The target was a YcfA-like protein, and the binder was a nanobody of 126 residues.

Target sequence: MNMLNARHLKTLSLIFSVPTPSALEWRKIEVLFIALGAKVSEGKGSRVRFEINNVVASFHRPHPDKEAKIYQVRDAKTFLETIGVKP

Starting binder: EVQLVESGGGVVQPGGSLRLSCAASGFISDTAVMYWYRQAAGIERELIASIVGTTIKSYVKSVKGRFTISRDNSENTMYLQMNSLRAEDTGLYYCAKSDPNNDDDDDNDYDAADYWGQGTLVTVSS

In silico complex, binder last:
Amino acid sequence: MNMLNARHLKTLSLIFSVPTPSALEWRKIEVLFIALGAKVSEGKGSRVRFEINNVVASFHRPHPDKEAKIYQVRDAKTFLETIGVKP
Amino acid sequence: EVQLVESGGGVVQPGGSLRLSCAASGFISDTAVMYWYRQAAGIERELIASIVGTTIKSYVKSVKGRFTISRDNSENTMYLQMNSLRAEDTGLYYCAKSDPNNDDDDDNDYDAADYWGQGTLVTVSS
């Protein structure tokens, strides 16, 4: 049962886009992970961890920019692929 | 520019089936978000099914289990298989597509799409 709304789906489409987007806001990636059922754990400083089905991904929230770094989008793509979310 | 053309609408009895097609002109990315909406007379347009690429699908509760969205990238065509049709399914059915580069933070389900077809009429009647 998939409960994703249109905003989540647009974010998913962007994460998998070629070339990797440079303007995708980090908060949209985080919202997508939460909508997919991620357990969120806060770490030291800007660190945040997401877990779905015992698969873990760790990130640093970007500062001061709101856009995710390209490598973070690529890491998000890898996390999604690992949990079986691949368009 | 992408153009979307729906077909397959018609008159069907309750319990019947129809398959709608949405032919796209121009390029549609393998990871594009595409949608089916419907609009009954006097009611606001309702998002009923979504697909990202060919595999990630989402449905509203009223059609889940009865309708199946699918996409054939080799034919640049999206489909909606509608089974167990009911009178309340009567309406004008639109296919639609998002532009993922359109960064509008006010996006919601009824405003999600950037490209729209003209619609195909489905009438479920005895």

Numbering runs sequentially along each chain and follows no antibody scheme. The site on the target centred on a helix bearing A6, R7, L9, K10, L12, S13, L14 and F16. Around it lay the basic helical residues R27 and K28 and loop residues including M3 to N5 and V85 to P87. Every structure and binding effect described here was computed, and none was measured.

In the starting binder, the first reference, V33, V52 and I56 covered a hydrophobic patch around target L9 and L12, while an acidic CDR3 formed salt bridges with target K10 and K28. Each design was made from the reference, meaning the best design so far, and compared with it.

## Design 1

Carrying V to N at position 33, V to Y at 52, I to Y at 56 and D to Q at 105, the modelled complex appeared far less stable than the reference. No reliable pose emerged. Tyrosines may have been too bulky for the patch around target L9 and L12, and neutral Q105 could not keep the salt bridge to target K28. The changes were dropped.

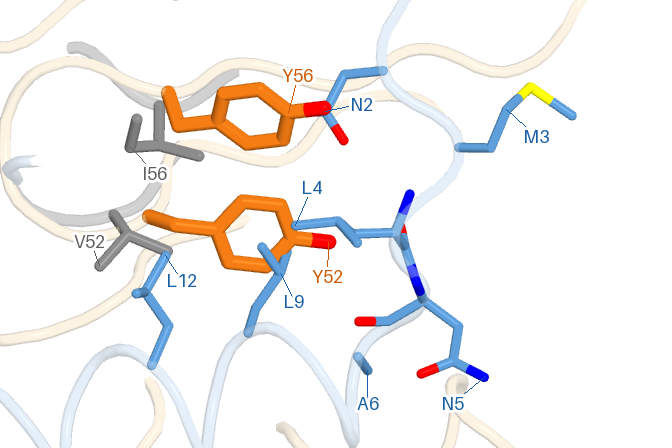
I to Y at 56 and V to Y at 52, laid onto the earlier pose, with old side chains gray, new ones orange and target residues, including L9 and L12, blue. Dashes in these pictures mark polar contacts in a single prediction; a bond that most other predictions lack is treated as absent in the text.

## Design 2

The prediction for V to T at position 52 and K to R at 57 was a large setback, and the reference stood. The binder could not be placed with confidence. Its K57 had made no lasting contact, so suspicion fell on T52, which put a hydroxyl where valine had met target L9, L12, S13 and P87.

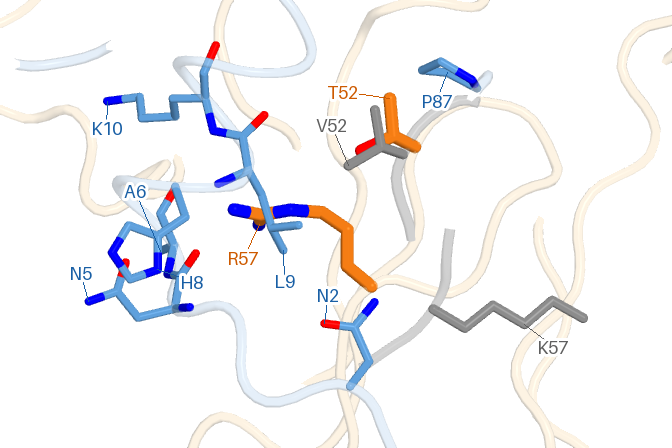
V to T at 52 and K to R at 57, laid onto the earlier pose near target L9 and P87.

## Design 3

Binding was computed for V to I at position 52, S to D at 58, P to L at 100 and A to V at 112, and the result was a large loss. With the pose uncertain, no contacts explained it. Binder S58 had hydrogen-bonded to the backbone of target L4, and P100, resting on target L14, may have helped shape CDR3. Nothing was kept.

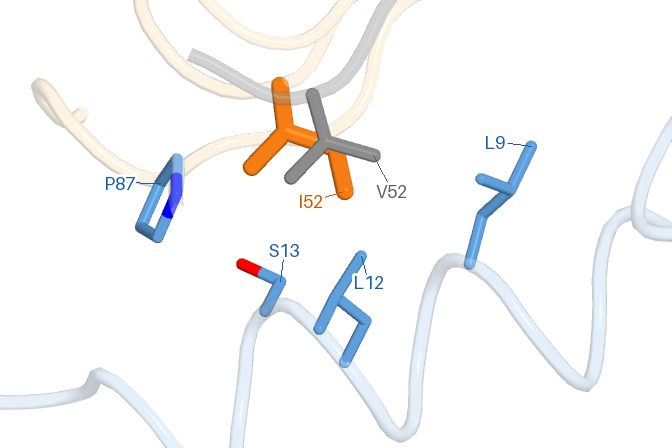
V to I at 52, with target L9, L12, S13 and P87.

## Design 4

Adding S to F at position 98 and D to G at 109 was expected to make binding much weaker, and both were dropped. No dependable complex was found. In CDR3, S98 had lain against target K10 and D109 had hydrogen-bonded to the backbone of target A6. The ring may have crowded the helix, or glycine may have loosened the loop.

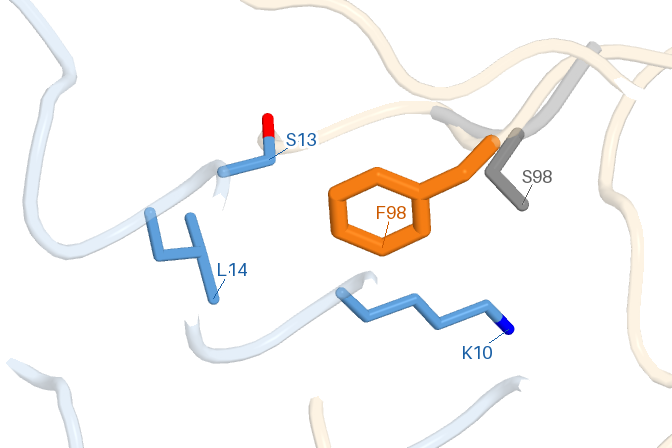
S to F at 98, with target K10, S13 and L14.

## Design 5

In predicted binding, N to S at position 102 and D to E at 109 made the binder inferior to the reference, which stayed. S102 gained a hydrogen bond to target K10, but the longer E109 lost the one to the backbone of target A6. Binder D103 also lost its salt bridge to target K28. The losses apparently outweighed the gain.

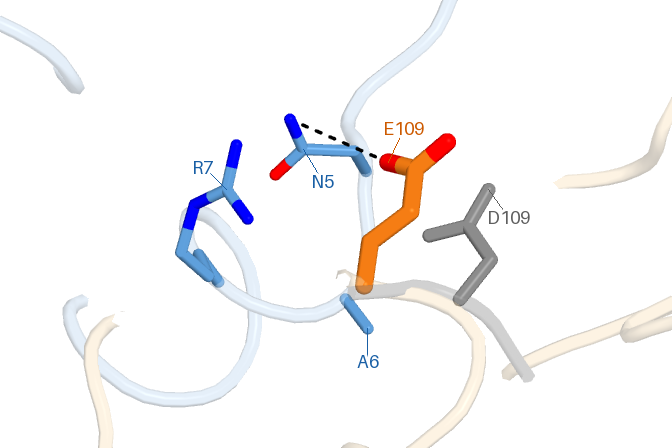
D to E at 109, with target N5, A6 and R7.

## Design 6

With T to V at position 31, V to L at 52, T to G at 55 and S to L at 98, the modelled complex appeared far less stable. All four original residues had touched the target, with T31 hydrogen-bonding to its S13 and T55 to its K86 backbone. The variant had no trustworthy pose, no single change could be blamed, and the set was discarded.

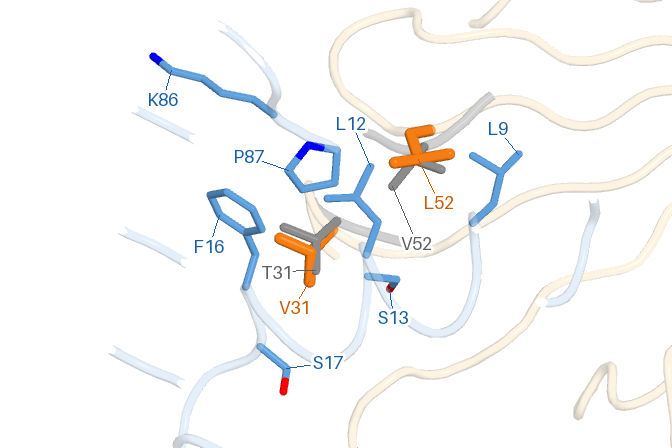
V to L at 52 and T to V at 31, with target L9, S13, F16 and P87.

## Design 7

V to L at position 52 and D to N at 104 amounted to a large predicted improvement, and this became the reference. L52 met the same target residues as valine, and position 104 still made no steady contact, but the pose shifted. Binder I56 moved from target V85 and K86 to L9, and binder T55 lost its hydrogen bond. Binder S58 reached target N5, and D107 gained a salt bridge to target R7. Either the larger leucine or the reduced charge in CDR3 could have favored this seating.

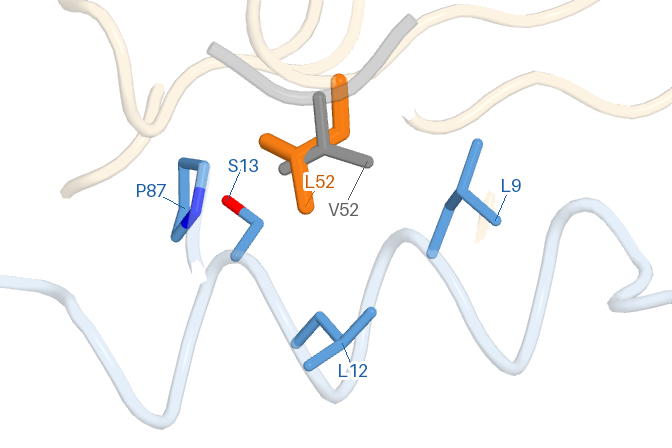
V to L at 52, with target L9, L12, S13 and P87.

## Design 8

For S to Q at position 58 and S to L at 98, computed binding showed a loss, and the reference held. Q58 lay against target M3 and L4, and L98 against target K10. However, the pose moved, and binder D107 lost its backbone hydrogen bond to target R7 and a salt bridge to target K28, perhaps costing more than the new packing gave.

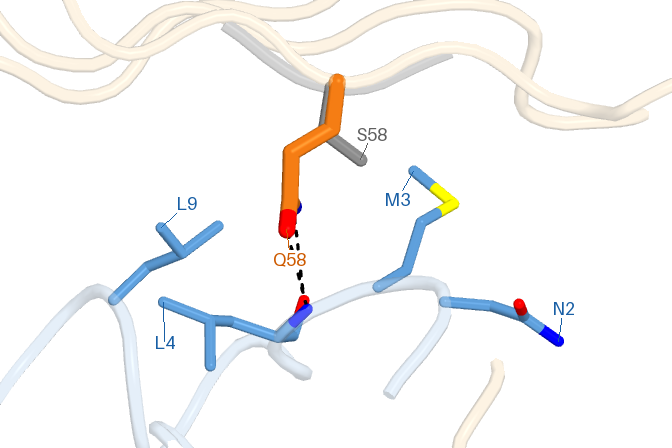
S to Q at 58 near target M3 and L4, with the old binder laid onto the new pose.

## Design 9

Introducing I to F at position 51 and S to L at 58 was predicted to weaken binding greatly, and neither was kept. No clear pose resulted. Leucine had no side-chain group to hydrogen-bond with the backbone of target L4. Binder I51 had only grazed target L9, so a ring there may instead have disturbed CDR2 itself.

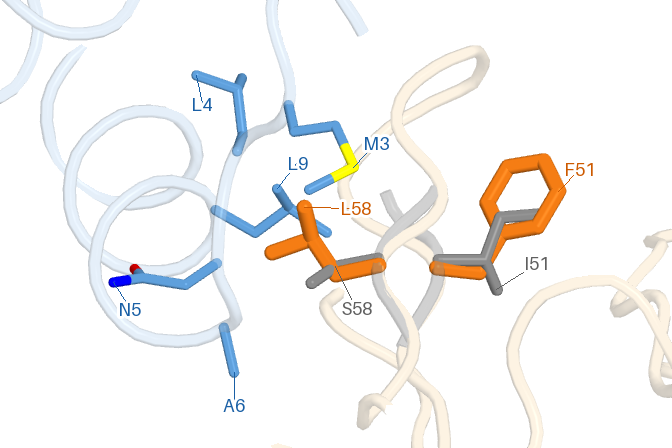
S to L at 58 and I to F at 51, laid onto the earlier pose near target L4 and L9.

## Design 10

In modelled binding, V to I at position 33, L to V at 52, S to Q at 58 and A to G at 113 made the binder superior, and all four entered the reference. In CDR1, the larger I33 reached beyond target L9 to K10 and S13. Q58 kept the hydrogen bond to target L4 while covering M3, V52 kept leucine's partners, and G113 had none.

The pose shifted, returning binder T55 and I56 to target K86, while D107 lost salt bridges to target R7 and R27. Fuller coverage of the helix plausibly helped, though no change was isolated.

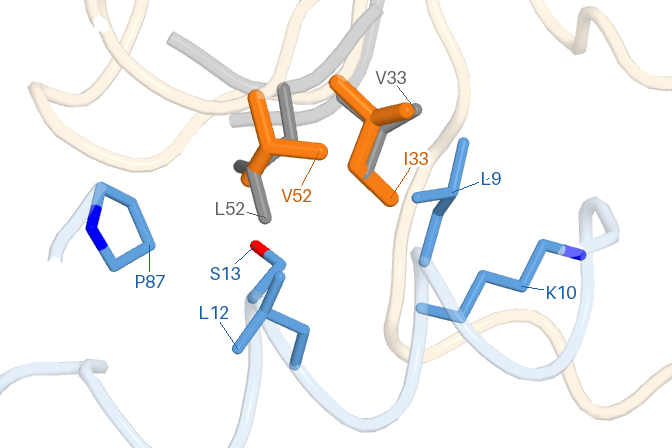
L to V at 52 and V to I at 33, with target L9, K10, L12, S13 and P87.

## Design 11

Carrying Y to F at position 35 and D to L at 103, the computed complex appeared less stable, and the reference remained. Position 35 only skimmed the target with either ring. L103 removed a repulsion from target E25 but also the salt bridge to target K28, and made no steady contact in return. That trade or the missing hydroxyl could have been responsible.

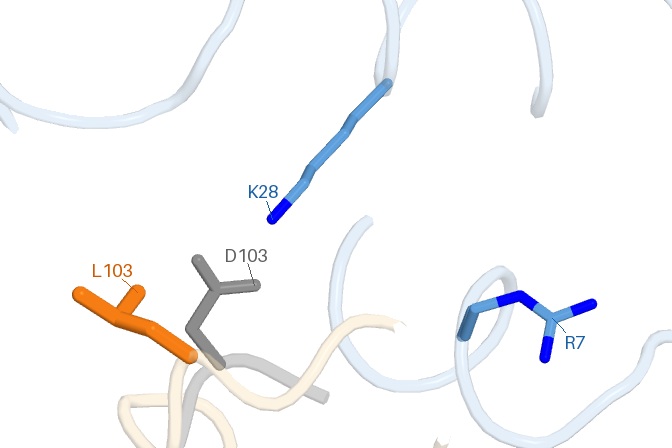
D to L at 103, with target R7 and K28.

## Design 12

The predicted verdict on D to Y at position 105 and A to I at 112 was a setback, so both were left out. Y105 settled against target R7 and I112 against target A6, but the salt bridge from D105 to target R27 disappeared. This basic edge of the site seemed to reward charge more than bulk.

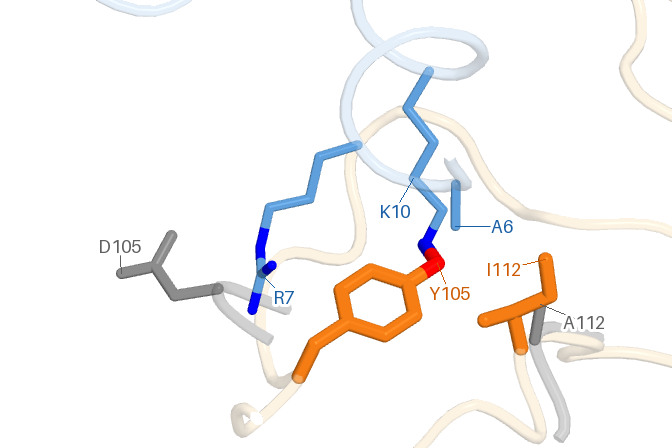
D to Y at 105 and A to I at 112 near target A6 and R7, with the old binder laid onto the new pose.

## Design 13

Binding was modelled for T to R at position 55 and S to L at 98, and the result was a gain, giving a new reference. R55 lay along target K86 and P87 and hydrogen-bonded to their backbones, despite the lysine's like charge. L98 contacted target A6 and K10, where serine had hardly reached the latter.

Binder N102 and N104 gained hydrogen bonds to target K10 and Y35 closed onto target L9, while D103 lost its bridge to target K28. L98 had also appeared in designs 6 and 8, so any benefit probably depended on the accompanying residues.

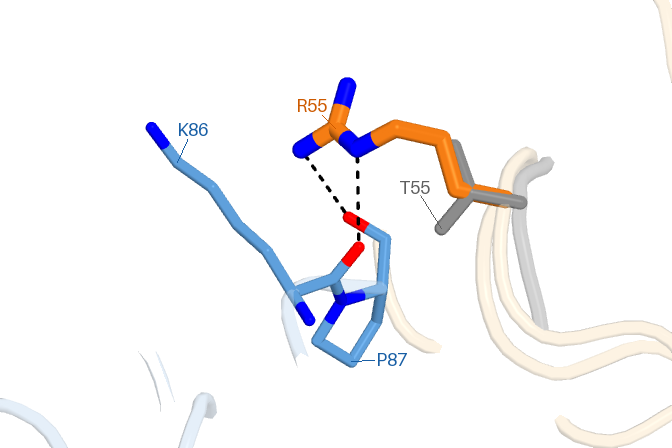
T to R at 55, with target K86 and P87.

## Design 14

Adding T to L at position 54 and D to I at 106 was expected to leave binding about the same, and neither was adopted. L54 only brushed target P87, as did I106 with target A6 and R7, so little hydrophobic surface was presumably buried. Binder D105 lost a salt bridge to target K28 without evident net cost.

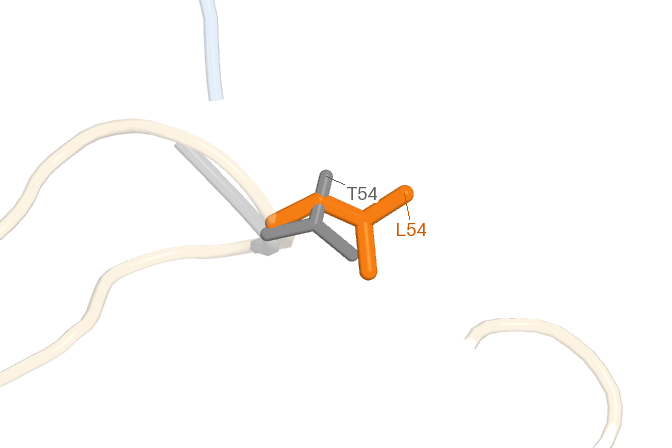
T to L at 54, with no target residue close enough to draw.

## Design 15

In predicted binding, L to Y at position 98 and N to E at 102 made the binder far inferior, and both were dropped. Y98 still met target K10 but no longer A6. E102 made no lasting contact despite its complementary charge. Target K10 gained a salt bridge from binder D106 but lost binder P100, N102 and N104, suggesting that the loop's fit mattered more than extra negative charge.

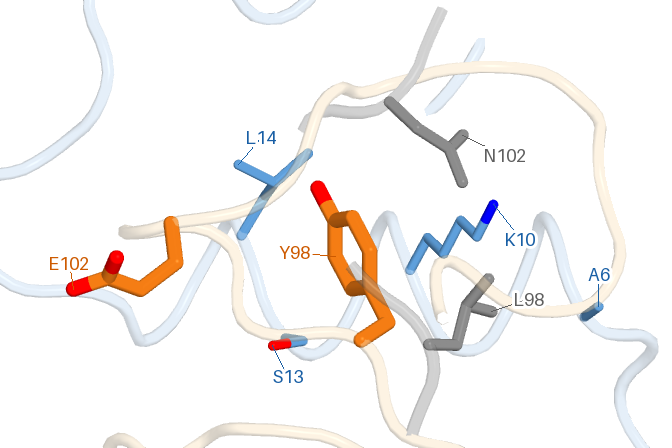
L to Y at 98 and N to E at 102, with target A6, K10, S13 and L14.

## Design 16

With G to E at position 53, L to A at 98, D to N at 99 and N to Y at 104, the modelled complex appeared far less stable, and the reference was retained. Its pose was unresolved. Alanine may have given up leucine's packing on target A6 and K10, while bulk at 53 or 104 may have distorted the binder's loops.

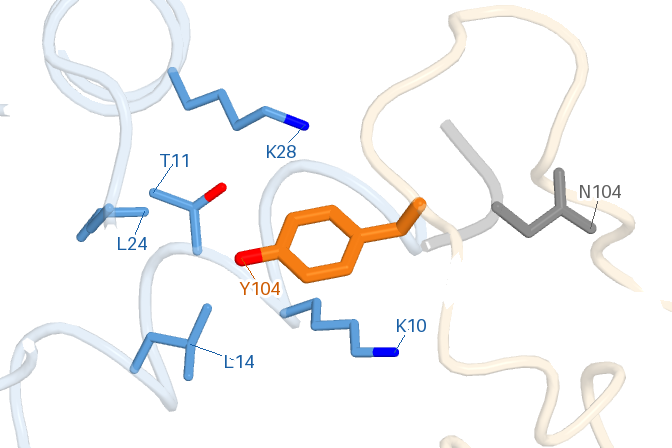
N to Y at 104, with target K10, L14 and K28.

## Design 17

Together, R to Q at position 55, K to T at 57, N to D at 101 and Y to N at 110 were predicted to be roughly neutral, and were not carried forward. Q55 kept the packing and hydrogen bond at target P87 but lost both the contacts and the repulsion at K86, which may have cancelled out. The other positions had little or no contact, and binder D105 again lost its bridge to target K28.

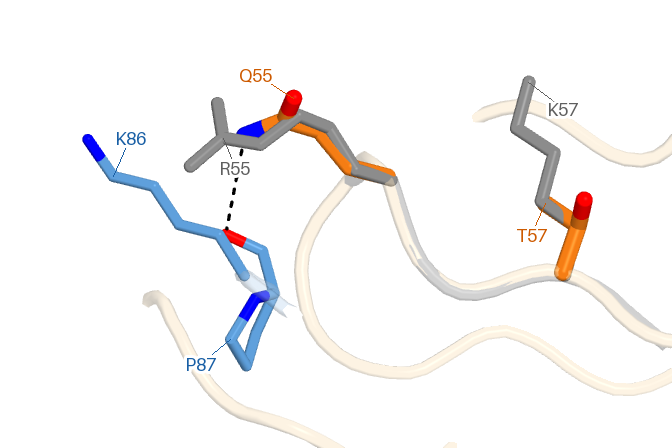
R to Q at 55 and K to T at 57, with target K86 and P87.

## The resulting binder

Design 13 was the best overall, with a confidently modelled interface and far better predicted binding than the start. It differed from the start by I33, R55, Q58, L98, N104 and G113.

Final binder: EVQLVESGGGVVQPGGSLRLSCAASGFISDTAIMYWYRQAAGIERELIASIVGTRIKQYVKSVKGRFTISRDNSENTMYLQMNSLRAEDTGLYYCAKLDPNNDNDDDNDYDAGDYWGQGTLVTVSS

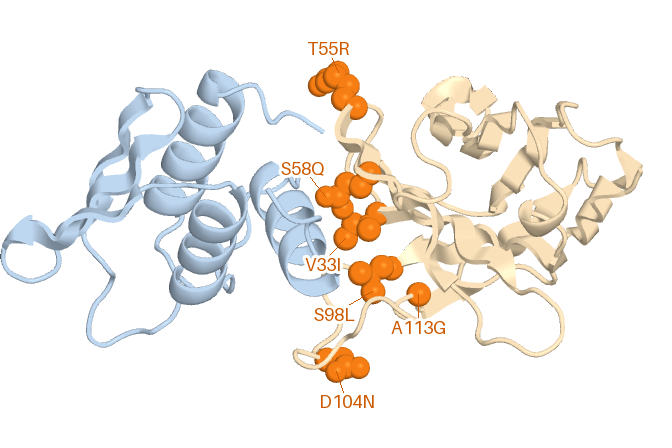
The whole final complex, with the target pale blue, the binder pale orange and side chains that differ from the start as orange spheres.

The predictions favored aliphatic side chains over the target's L9, L12 and P87 patch: isoleucine at binder positions 33 and 56, and valine or leucine at 52. Around the patch they favored hydrogen bonds, from T31 to target S13, from serine or glutamine at 58 to the target L4 backbone, and from arginine or glutamine at 55 to the target P87 backbone.

In CDR3, they favored L98, P100, N102 and N104 fitted around target K10, D107 pairing with that lysine, D105 facing target R27 and K28, and D109 holding the target A6 backbone. They argued against aromatic rings at 52 or 98, polar residues on the hydrophobic patch, and hydrophobic replacements for salt-bridging aspartates. Because every design combined changes, these preferences remained inferences.